Fitting a minibinder to a helix-turn-helix regulator

Burying a greasy patch is awkward when polar groups run through it, because any that lose their water need new partners. That was the problem posed by this target, a helix-turn-helix transcriptional regulator from Neisseriales, whose site mixed leucines and valines with glutamine, threonine and charged side chains. Nothing here was measured: all structures and effects are predictions.

Target sequence: MMQSHTHLTARQLAELLNVSKRTLETLIADGQAPAHYLIGRTRRWDPVVVQAWVAERTAARTEKLLGADIGGK

Starting binder, 89 residues: SERIERLLRTIREQMRIIDTAINNLSDSIPEKESLRESLRNLNREYDELVRRAEEEPDEDNIIIAIIKFQLKLDKLHQALIDVIEASQQ

Folding the sequences together gives this model.
Amino acid sequence: MMQSHTHLTARQLAELLNVSKRTLETLIADGQAPAHYLIGRTRRWDPVVVQAWVAERTAARTEKLLGADIGGK
Amino acid sequence: SERIERLLRTIREQMRIIDTAINNLSDSIPEKESLRESLRNLNREYDELVRRAEEEPDEDNIIIAIIKFQLKLDKLHQALIDVIEASQQ
């Protein structure tokens, strides 16, 4: 009886990634958000897809991180 | 599941790398203690995550919990990098 209703809404994804919903919409428009699918007009995200996206971006970013932005806020 | 086990193993390896790097910091670096405390907290959360993975029937819920943990671990990793780079000046 359990269903995959834990697939993420846009609100849940924005909270998960710690970004505003507006920022998430910008990422989607730029093609830089995890891939989504549609249920009617509503976007949904499979957690597996989101996890892979986070892992790829985080690993690449961390290796290239520069300390020079310490003074920038 | 095999996917969950692989993800948890990868995260554990990342945590060991961070632990070693924190321990290699000079004791004179004031952030060393707070970084250790942050990692200790994440170790506790990791143990809970492993336990939940063995009991939770819904794989999606565990994957979401893994994403949350991964993002916290990445923040600690970034804080450590910032400390290392500041200490090299």

The binder initially touched the target mainly through its third helix, where I63, I64, I67 and L71 covered a patch including target L16, L17, P47, V48 and V54. A script chose the changes, and each mutant was compared with the reference, the best design up to that point. Changes always refer to binder residues.

The first mutant combined I64M, D74H and D82I, and was strongly disfavored by the calculation. In the reference, I64 lay against target T6 and P47, D74 hydrogen-bonded to target T58, and D82 had no lasting contact. The mutant could not be placed reliably on the target, leaving the responsible change unknown.

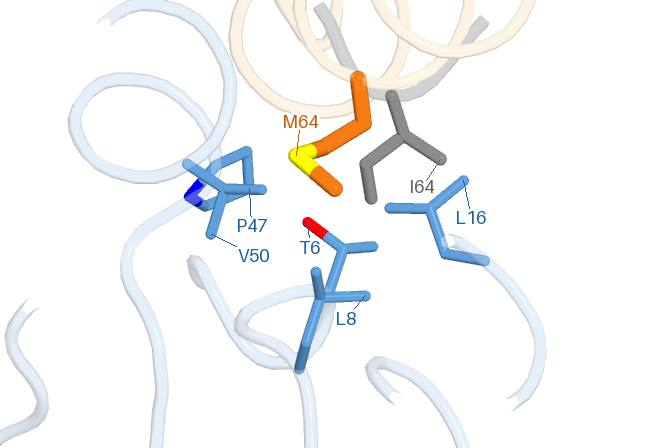
I64M overlaid on the reference pose near target L16 and P47, with the old side chain gray, the new one orange and target residues blue. Here and below, any dashes link polar atoms that lie close in one sampled model; the text goes by what most predictions agree on, which may be fewer bonds.

I67A left computed binding about level. Isoleucine had reached target L16, V50 and Q51, whereas alanine touched only Q51. Binder L71 picked up the contact with L16, which may have offset the smaller side chain. I67 stayed.

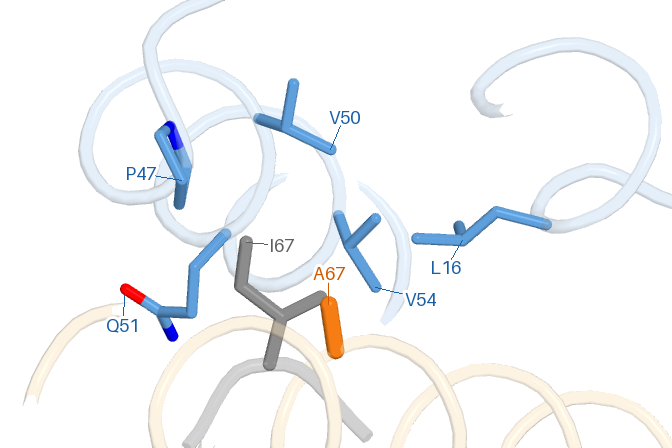
I67A beside target L16, V50 and Q51.

With L7Q, R16G and I63L together, the design came out far behind in the prediction. Binder L7 had touched target Q51, and I63 had fitted against target P47, V48 and Q51. Binder R16 had no steady partner, though glycine can destabilize a helix. No dependable pose emerged to distinguish these effects.

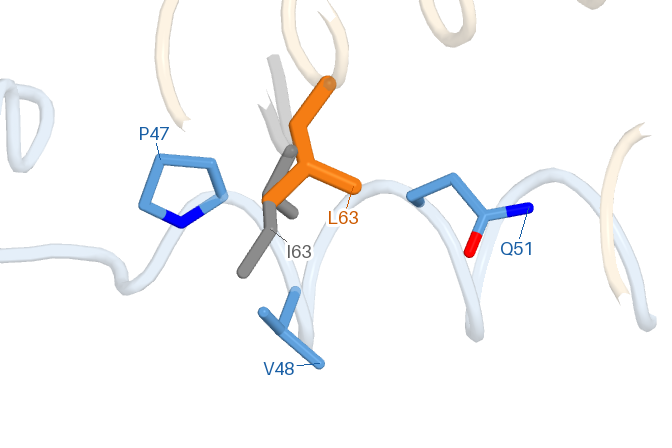
I63L beside target P47, V48 and Q51.

L7Q alone was predicted to bind much more weakly. Glutamine kept leucine's contact with target Q51 and even added a hydrogen bond. Elsewhere, contacts were reshuffled, with binder D60 leaving target P47 and binder I81 leaving target L65. A new hydrogen bond need not repay the cost of shedding water, but the contacts did not clearly explain so large a drop.

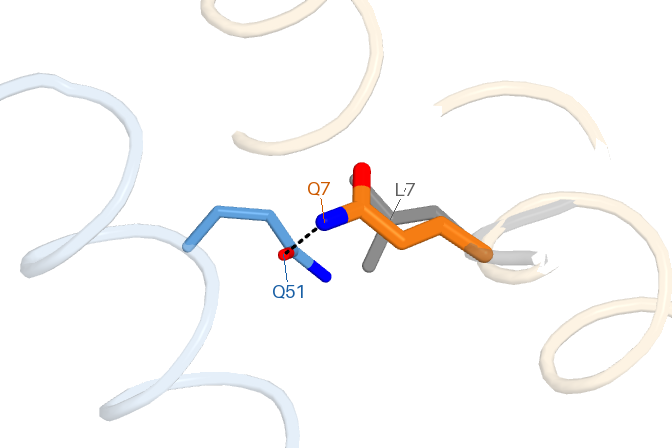
L7Q beside target Q51, with the old binder laid onto the new pose.

Next came Q70L, L71M and D74W, which sent computed binding sharply down. The original side chains had supplied hydrogen bonds from Q70 to target Q51 and from D74 to target T58, while L71 met target L17 and V54. Replacing polar groups with greasy bulk may have been costly, but the mutant had no trustworthy pose to inspect.

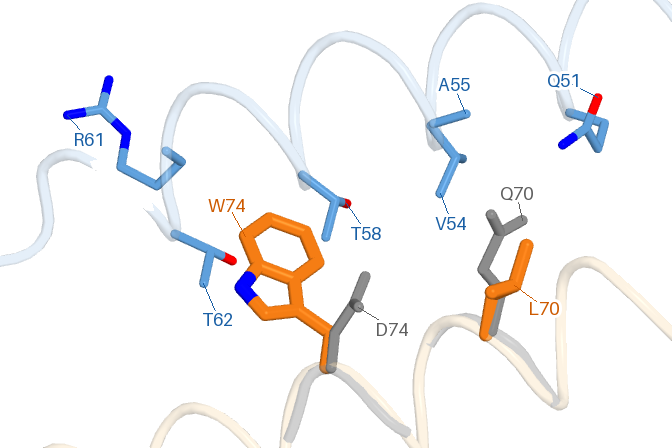
D74W and Q70L overlaid on the reference pose near target Q51, T58 and R61.

The calculation was essentially indifferent to D74G. Glycine gave up the hydrogen bond to target T58 and only grazed target R61, suggesting that this bond was worth little here. The aspartate was retained.

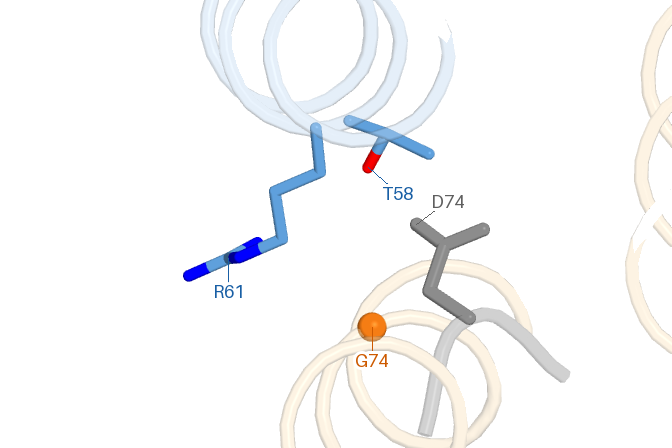
D74G beside target T58 and R61.

D82M was about equal to the reference by the score. Neither side chain made steady contact with the target, so the added hydrophobic surface apparently had nothing to cover. It was not kept.

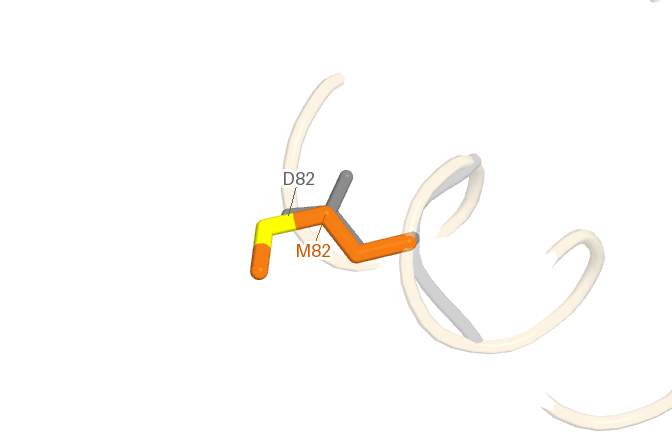
D82M, with the old binder laid onto the new pose and no target residue close enough to draw.

A mutant carrying L7F, D60N and A86Y came out behind in the prediction. Phenylalanine still touched target Q51, and position 86 remained clear of the interface. Asparagine removed a negative charge from beside target D46, but also traded aspartate's contacts with target S4 and P47 for a hydrogen bond to T6. Any relief of repulsion was evidently too small to rescue the combination.

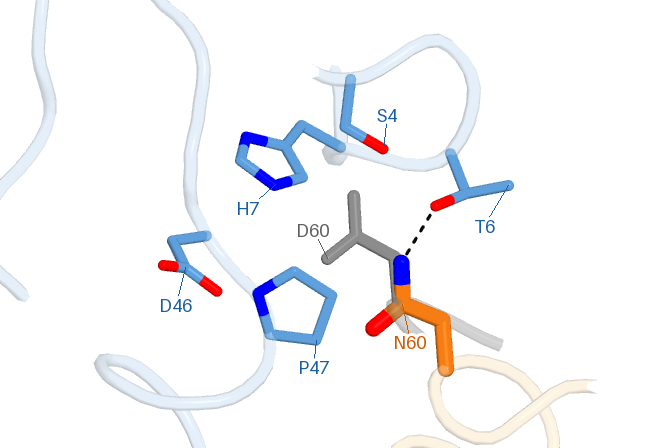
D60N among target S4, T6, D46 and P47.

R3Y was predicted to bind more tightly and became the reference. Arginine, in a loop near the binder's N-terminus, had rested against target V48. Tyrosine preserved that contact and added a hydrogen bond to target Q51. Its ring and hydroxyl plausibly suited a spot where a nonpolar side chain adjoined an amide.

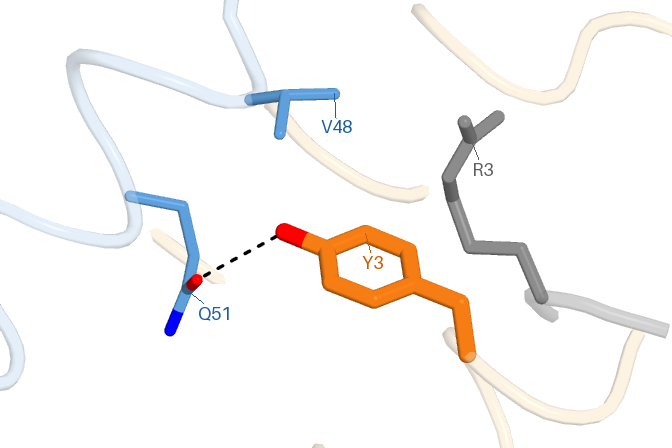
R3Y beside target V48 and Q51.

Y3A, I67V and D74Y, made on this new reference, were heavily disfavored by the calculation. They removed the tyrosine at target V48 and Q51, shortened the side chain at target L16 and V50, and eliminated an aspartate that now formed a salt bridge with target R61. With no reliable pose, the blame could not be divided, although position 67 had earlier tolerated even alanine.

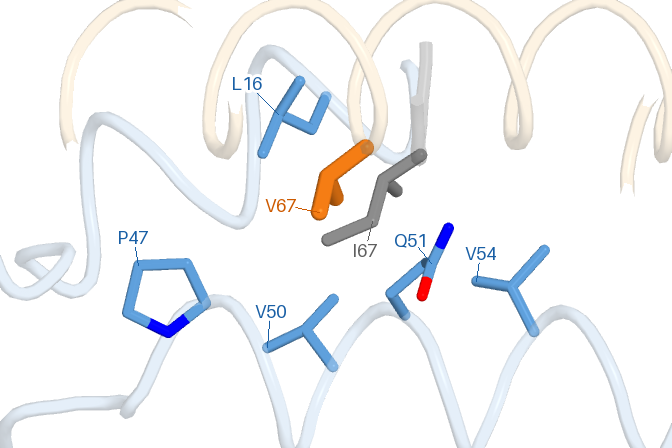
I67V beside target L16, V50 and Q51.

The combination of L7F, I64S and Q88G was far inferior by the score. Binder L7 and I64 had touched target Q51 and P47 respectively, while Q88 had no regular partner. Serine would offer little nonpolar surface to the proline ring, but this remained conjecture because the complex was not predicted with confidence.

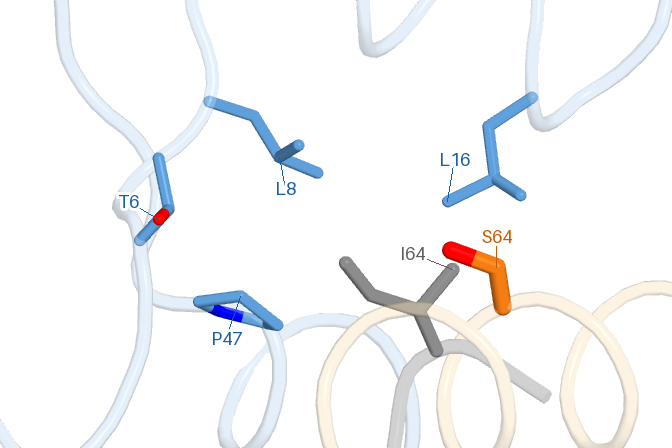
I64S near target T6, L16 and P47.

D60E, I67L and Q78N made little difference to computed binding. The binder shifted: glutamate hydrogen-bonded to target Q12 instead of H5 and T6, and leucine touched target L16 and P47 while giving up V50 and Q51. Asparagine kept glutamine's bond to target R61 and added one to T58. Gains and losses seemed to cancel, and the reference stood.

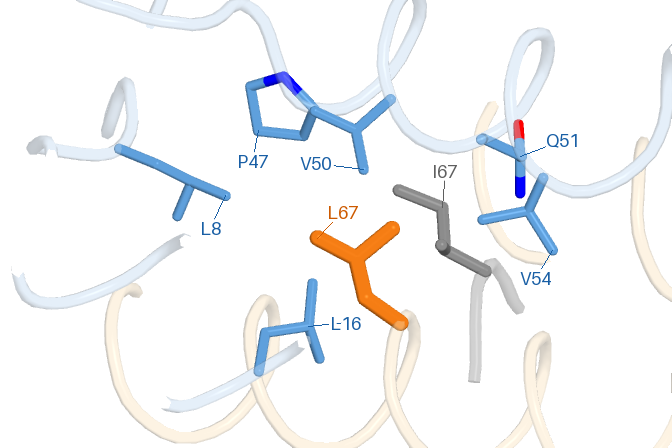
I67L among target L16, P47, V50 and Q51.

For P57Y, I64M and I81R, the prediction was much weaker binding. Binder position 57, in a loop, had no steady contact before or after. Methionine reached target L8 and L16 in place of P47. At position 81, an isoleucine lying along target R61 became an arginine next to target K64. Repulsion between those positive charges was a plausible contributor, though it was not tested alone.

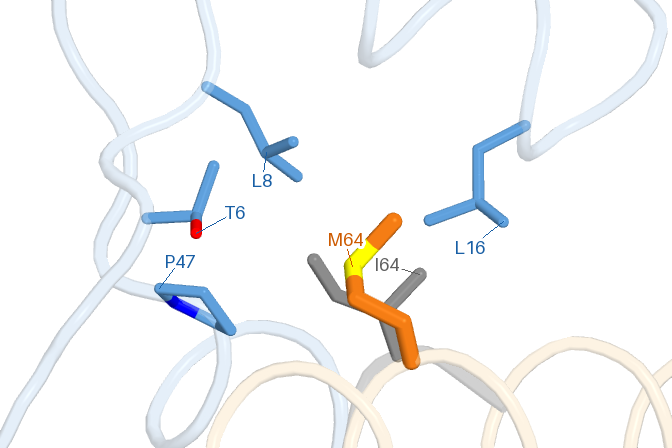
I64M among target L8, L16 and P47.

H77M raised computed binding and was carried forward. Histidine, on the third helix, had touched target R61, T62 and L65. Methionine lay against T58, R61 and T62, and binder I81 regained contact with target L65. A flexible, nonpolar chain probably fitted the threonine methyl groups and the arginine's hydrocarbon stem better than a polar ring did.

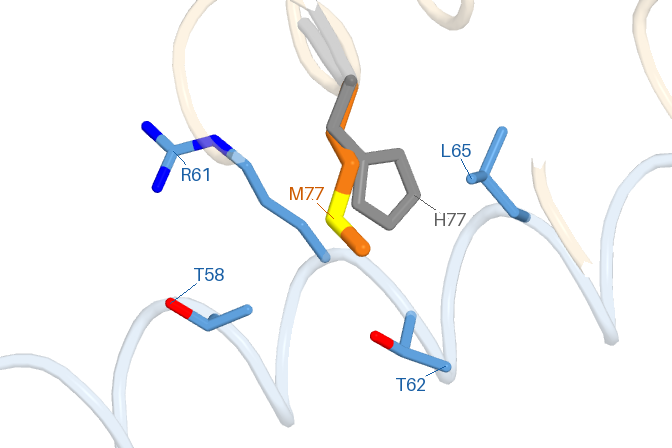
H77M among target T58, R61, T62 and L65.

L7P, A21K and L80I together came out ahead in the prediction, making a new reference. On the first helix, alanine had made no steady contact, whereas lysine lay against target L65, hydrogen-bonded to its backbone and formed a salt bridge with target D69. Positions 7 and 80 kept their partners, target Q51 and L65, while binder Y3 lost its bond to Q51. The lysine offered the most visible explanation, but no mutant isolated it.

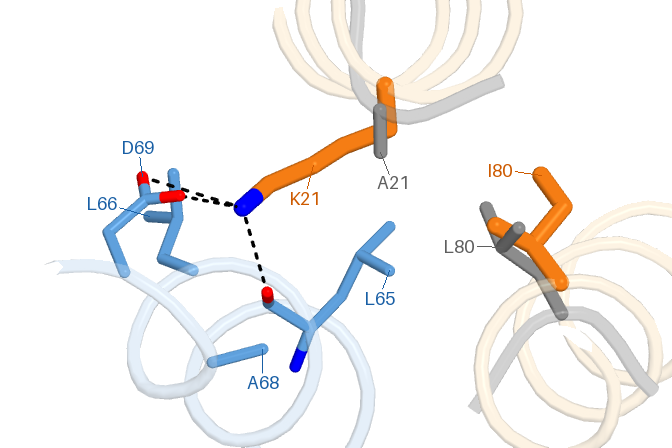
A21K and L80I near target L65 and D69.

D74G, tried on this reference, was disfavored by the calculation. Here aspartate had formed a salt bridge with target R61, which glycine scarcely reached, and binder D60 and I64 also lost touch with target P47. When the same change had been neutral, the aspartate's partner was T58. Its value therefore seemed to depend on pairing with the arginine.

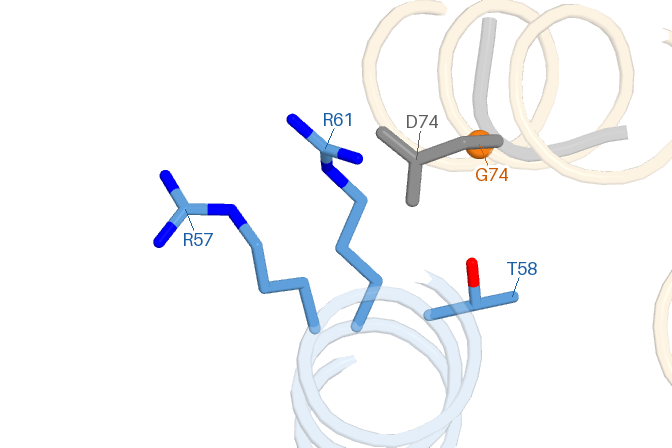
D74G near target R57, T58 and R61.

P7Q was predicted to bind about as tightly as the reference and was not adopted. Glutamine kept proline's contact with target Q51 and added a hydrogen bond, and binder Y3 recovered its own bond to Q51, while binder Q14 lost one to target T62. Glutamine here had been very costly in the starting design, so its effect apparently depended on the surrounding sequence.

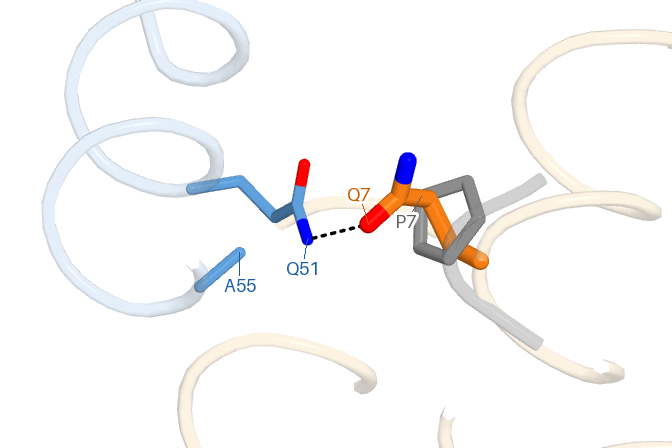
P7Q beside target Q51 and A55.

The best design overall carried R3Y, L7P, A21K, H77M and L80I. It was far superior to the start by the score, and its interface was predicted with confidence.

Final binder: SEYIERPLRTIREQMRIIDTKINNLSDSIPEKESLRESLRNLNREYDELVRRAEEEPDEDNIIIAIIKFQLKLDKLMQAIIDVIEASQQ

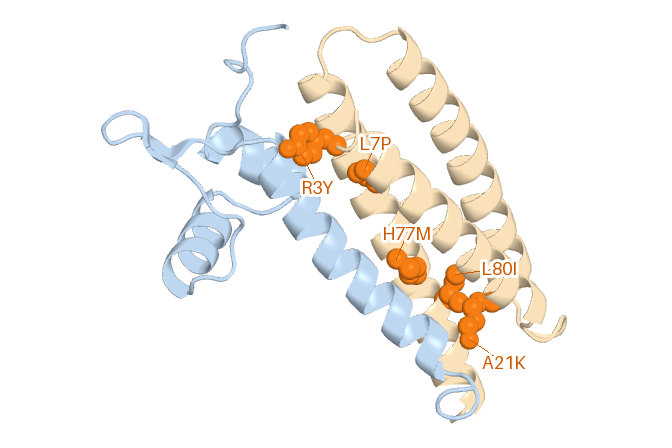
The final complex, with the target pale blue, the binder pale orange and side chains that differ from the start as orange spheres.

The predictions favored a binder with nonpolar side chains at I63, I64, I67 and L71, covering the target patch from L16 and L17 to P47, V48 and V54, with some latitude in size at position 67. A second nonpolar group, binder M77, I80 and I81, gathered around target R61 and L65. The gains traceable to single changes came from methionine at 77 and tyrosine at 3, beside target V48.

Around these, the favored design matched polar partners: binder Q70 with target Q51, an acid at 74 with target R61 and, less certainly, lysine at 21 with target D69. The predictions argued against removing that acid once it was paired, and against assuming that another hydrogen bond to Q51 would help. More tentatively, since the evidence came from combined changes, they discouraged replacing I64, putting an aromatic ring at 74, or placing a positive charge at 81 beside target K64.